The target was the S4 RNA-binding domain of tyrosine--tRNA ligase from Limosilactobacillus reuteri.

Target sequence: ENIIIWLTDNGIEPSRRQARQDVSSGAIRINGEKVDDVDAEIDPQAHFAGKFVIVRKGKKHYYLARVK

Starting nanobody, numbered sequentially along the chain: EVQLVESGGGVVQPGGSLRLSCAASGFTFSTGIMYWYRQAAGIERELIASIDEDGDAGYVDSVKGRFTISRDNSENTMYLQMNSLRAEDTGLYYCAKVDFKGRVYKGVEEVSFYWGQGTLVTVSS

In silico complex, binder last:
Amino acid sequence: ENIIIWLTDNGIEPSRRQARQDVSSGAIRINGEKVDDVDAEIDPQAHFAGKFVIVRKGKKHYYLARVK
Amino acid sequence: EVQLVESGGGVVQPGGSLRLSCAASGFTFSTGIMYWYRQAAGIERELIASIDEDGDAGYVDSVKGRFTISRDNSENTMYLQMNSLRAEDTGLYYCAKVDFKGRVYKGVEEVSFYWGQGTLVTVSS
């Protein structure tokens, strides 16, 4: 799933525009890895036994999303 | 009261090994997801590994294949076995657990982390 859509649909970003800005500026880390390509796909199965995704937005905001 | 105490850090040559320990108290260890983070000089803390309540481990690509996280619920202790150490692994290593802030949206919840004091690992020739 596209990272911009995933961040927005999960409520981590308030809009696709804000998500695009935060990703392109390098403010987003997925499971510890910076994701700054707005066309990137998220693959929850790639890390952490495929059970959850930890998102850092900026310096201070962490989110835990469970993989279904 | 939640306490996390890291130990096992030290000075090691490139290619060497270290085993870190994280002694935990003040919460139900066996049901918690535990994490290792590291912080190199001038860099923010970085997540490197996790282990869930079932013992299933996850790693970031930079340590995958070299580090092994494990837990011993009878001792309330988490471990990080670090092999094939490199200079870029130098830093302060923290164990962590999450604390939930209670704001949930579609199963996504904002969290904050509890950290220990850290244990220093220096990889130097």

All structures and outcomes here were computed rather than measured.

## Trial 1: Position 56

The first edit was D to G at position 56, in the binder's CDR2 loop. The starting design had no reliable pose, so D56 had no assignable contacts. Adding glycine was predicted to leave binding about the same. The pose stayed uncertain, and the start remained the running best.

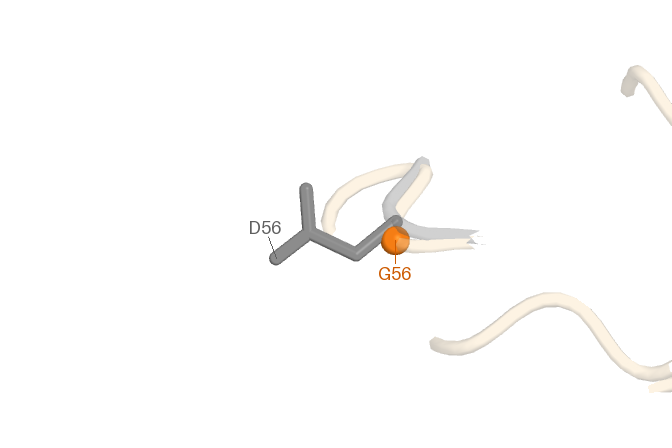
D to G at position 56, with the old binder overlaid on the new pose, old residue gray, new orange, and no target residue near enough to appear in blue. These views use one predicted model apiece and draw its polar contacts as dashes; the text follows the consensus of the predictions, so the two can differ.

## Trial 2: Positions 58 and 111

Next came G to M at position 58 in CDR2 and V to S at position 111 in CDR3, neither with established contacts. The variant was predicted to bind less tightly than the running best and was dropped. No dependable pose emerged to explain why.

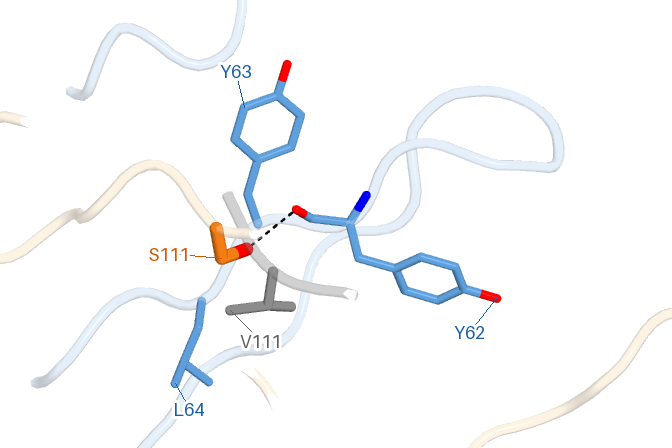
V to S at position 111, with target Y62, Y63 and L64.

## Trial 3: Position 52

D to N at position 52 removed a CDR2 charge with no known partner. Versus the running best, it was expected to bind about equally well, and was not kept. N52 rested against target F52, but neutralizing this position was apparently not enough.

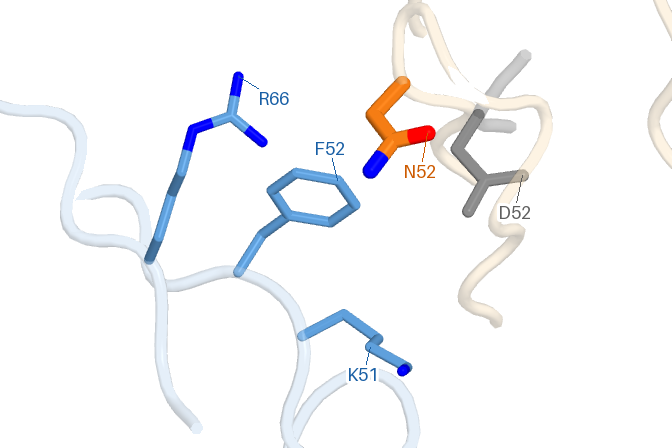
D to N at position 52, with target K51, F52 and R66.

## Trial 4: Positions 56 and 108

This trial paired D to I at position 56 with V to N at position 108 in CDR3, both without known contacts. Predicted binding strength probably shrank, and the pair was discarded. The pose was still unresolved, leaving the cause open.

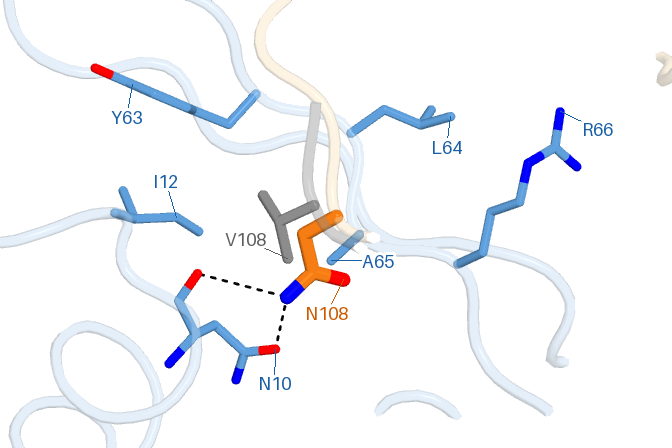
V to N at position 108, with target N10, I12 and Y63 through R66.

## Trial 5: Position 58

G to I at position 58 put a branched side chain where no contact could yet be assigned. Adding it made little difference to modelled binding, so the start stood. I58 lay against target K51 and F52, a contact that seemingly brought no net benefit.

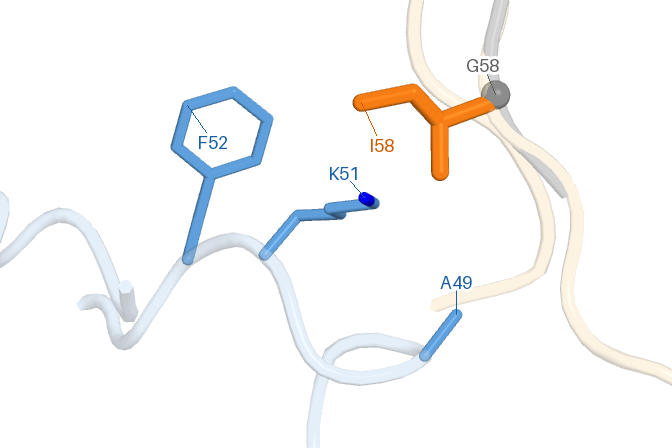
G to I at position 58, with the old binder overlaid on the new pose beside target A49, K51 and F52.

## Trial 6: Positions 53 and 109

E to S at position 53 in CDR2 and E to L at position 109 in CDR3 removed two acids with undefined partners. The complex was predicted to hold about as tightly as the running best. Its pose remained unsettled, and neither edit was retained.

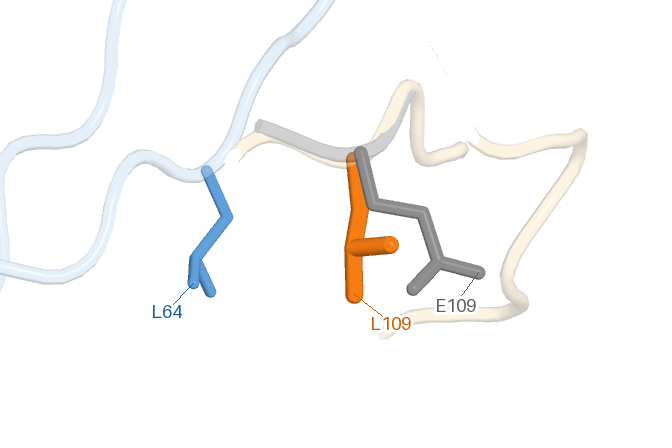
E to L at position 109, with target L64.

## Trial 7: Positions 52 and 105

Then came D to Y at position 52 and Y to R at position 105 in CDR3, again with no earlier contacts to go on. Versus the running best, the pair was predicted to bind far better, and both were carried forward.

Y52 settled against target K51 and F52. R105 hydrogen-bonded to the backbone of target D9 and touched N10 and G11. An aromatic ring plausibly suited the phenylalanine and the lysine's hydrocarbon stem, while arginine offered a long-reaching hydrogen-bond donor. Neither edit could take the credit alone.

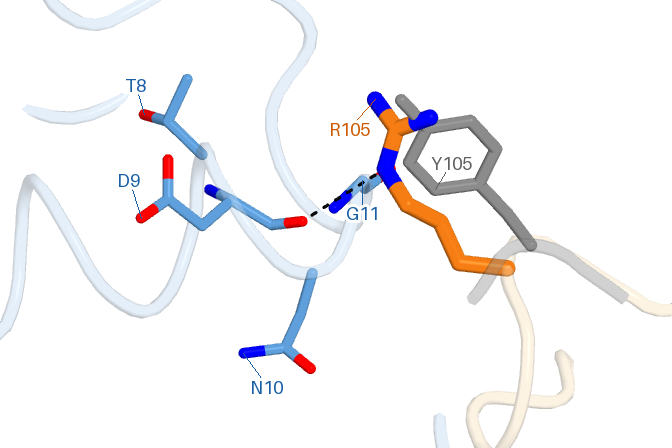
Y to R at position 105, with target T8 through G11.

## Trial 8: Positions 52 and 105

Y to L at position 52 replaced the ring against target K51 and F52, while R to Y at position 105 replaced the partner of target D9. Computed binding strength fell, so Y52 and R105 stayed.

Both replacements kept the same packing partners, but Y105 lacked the hydrogen bond. Binder K106 took it over, while V104 and V111 lost contact with target Y63. Poorer packing may therefore have mattered, though the two edits could not be separated.

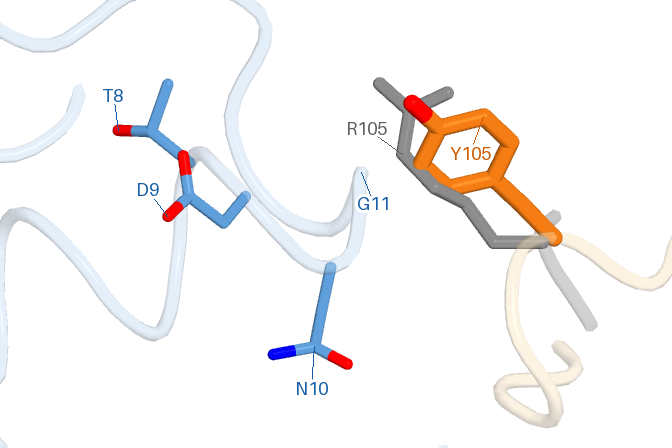
R to Y at position 105, with target T8 through G11.

## Trial 9: Positions 50 and 110

The edits were S to Y at position 50 in CDR2 and E to T at position 110 in CDR3. S50 had touched target F52, and E110 had touched target Y63 and hydrogen-bonded to H61. Adding the pair was predicted to weaken binding, and it was dropped.

Y50 gained a hydrogen bond to the backbone of target F48, but T110 made none to H61, and binder E44 lost its salt bridge with target R29. Those losses may have outweighed the gains.

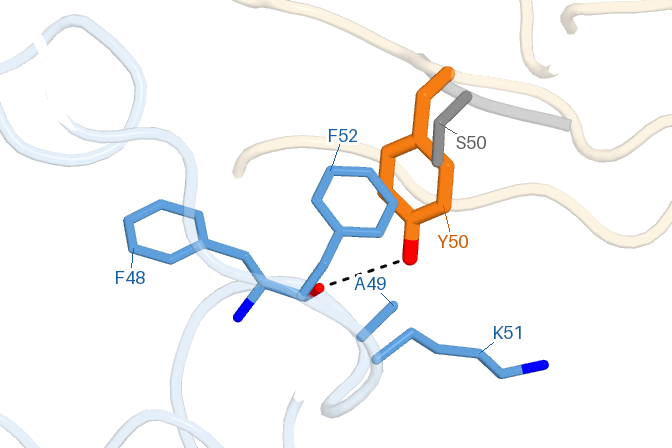
S to Y at position 50, with target F48, A49, K51 and F52.

## Trial 10: Positions 52 and 109

Y to T at position 52 came with E to Y at position 109. Y52 had leaned on target K51 and F52, and E109 had shared a backbone hydrogen bond with target L64. The variant was predicted to bind more tightly than the running best, and replaced it.

T52 had no consistent contact, Y109 kept the backbone bond, and binder L47 reached target I54. These contacts did not readily explain the gain. Tyrosine may simply have suited pairing with a target strand better than glutamate did.

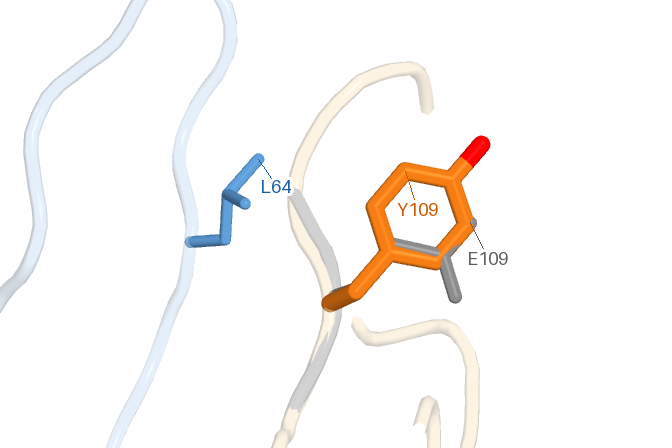
E to Y at position 109, with target L64.

## Trial 11: Positions 52 and 110

Next were T to Y at position 52, where threonine had no steady partner, and E to R at position 110, which touched target Y63. Versus the running best, the pair was expected to bind about equally well, and was set aside.

Y52 met target K51 and F52, hydrogen-bonding to the latter's backbone, while R110 stayed on Y63. Binder Y35, L47 and S50 each lost a contact, perhaps cancelling the benefit.

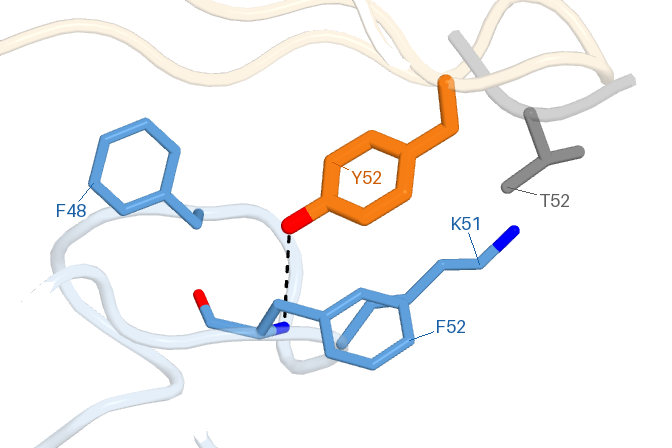
T to Y at position 52, with target F48, K51 and F52.

## Trial 12: Positions 59 and 107

Y to W at position 59 changed a CDR2 residue that grazed target H47 and F48. G to W at position 107 changed a CDR3 residue bonded backbone to backbone with target R66. Predicted binding strength held roughly steady, and neither was kept.

W59 still only brushed the target. W107 preserved the bond and reached target K68, but packing was lost elsewhere, so the extra bulk seemed merely tolerated.

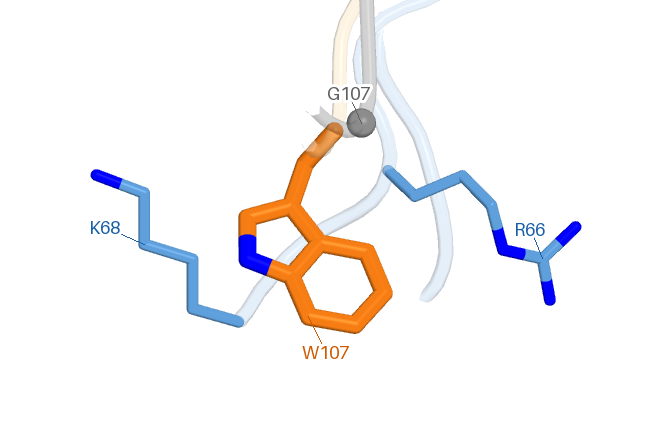
G to W at position 107, with target R66 and K68.

## Trial 13: Positions 56 and 110

D to S at position 56 accompanied E to R at position 110. By now D56 formed a salt bridge with target K51, and E110 lay on target Y63. Adding both was predicted to make binding slightly tighter, giving a new running best.

S56 only skimmed target A49 and K51, R110 kept the Y63 contact, and binder R105 lost its bond to target D9. The contacts did not account for this small gain.

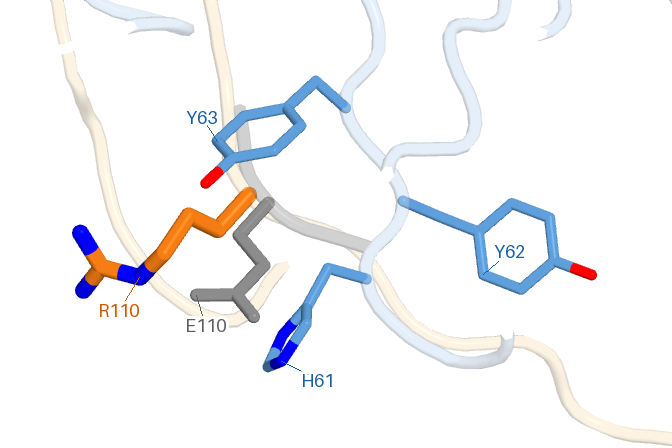
E to R at position 110, with target H61, Y62 and Y63.

## Trial 14: Position 52

T to Y at position 52 was tried alone, with the threonine now touching target K51 and F52. Predicted binding strength grew, and the edit was kept.

Y52 added contact with target G50 and a hydrogen bond to the F52 backbone. Binder Y109 also reached F52, and R105 regained its bond to target D9, all plausibly helping. This design differed from the trial 11 variant only by S56, suggesting that the serine helped here and that tyrosine's value depended on its neighbours.

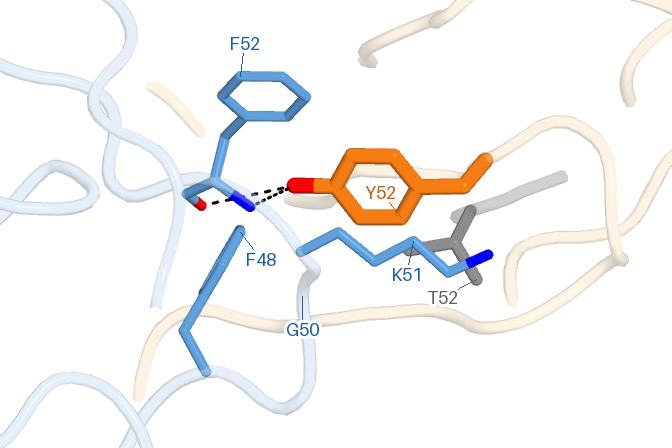
T to Y at position 52, with target F48, G50, K51 and F52.

## What the predictions favored

The overall best came from trial 14, with a confidently modelled interface and far better predicted binding than the start. It carried the new residues Y52, S56, R105, Y109 and R110.

Final sequence: EVQLVESGGGVVQPGGSLRLSCAASGFTFSTGIMYWYRQAAGIERELIASIYEDGSAGYVDSVKGRFTISRDNSENTMYLQMNSLRAEDTGLYYCAKVDFKGRVRKGVYRVSFYWGQGTLVTVSS

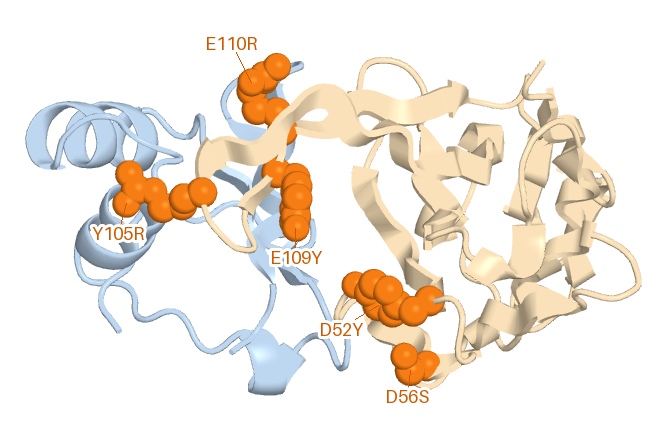
The final complex, with the target pale blue, the binder pale orange and side chains changed from the start as orange spheres.

The predictions favored a CDR3 running along the target's strand, with binder positions 107, 109 and 111 bonded through the backbone to target R66, L64 and Y62. Hydrophobic binder residues V98, F100, V104, V108, V111 and F113 packed around that strand, and a long donor, R105, reached the backbone of target D9.

They also favored tyrosines at binder positions 52 and 109 against target F52, with a small, neutral serine at 56. Binder acids E53 and D54 paired with target K51, and framework E44 with target R56.

The changes to avoid were seen only in pairs: L52 with Y105, Y50 with T110, M58 with S111, and probably I56 with N108. The last two put polar residues in place of valines that packed in the final model, suggesting that those positions were best left hydrophobic.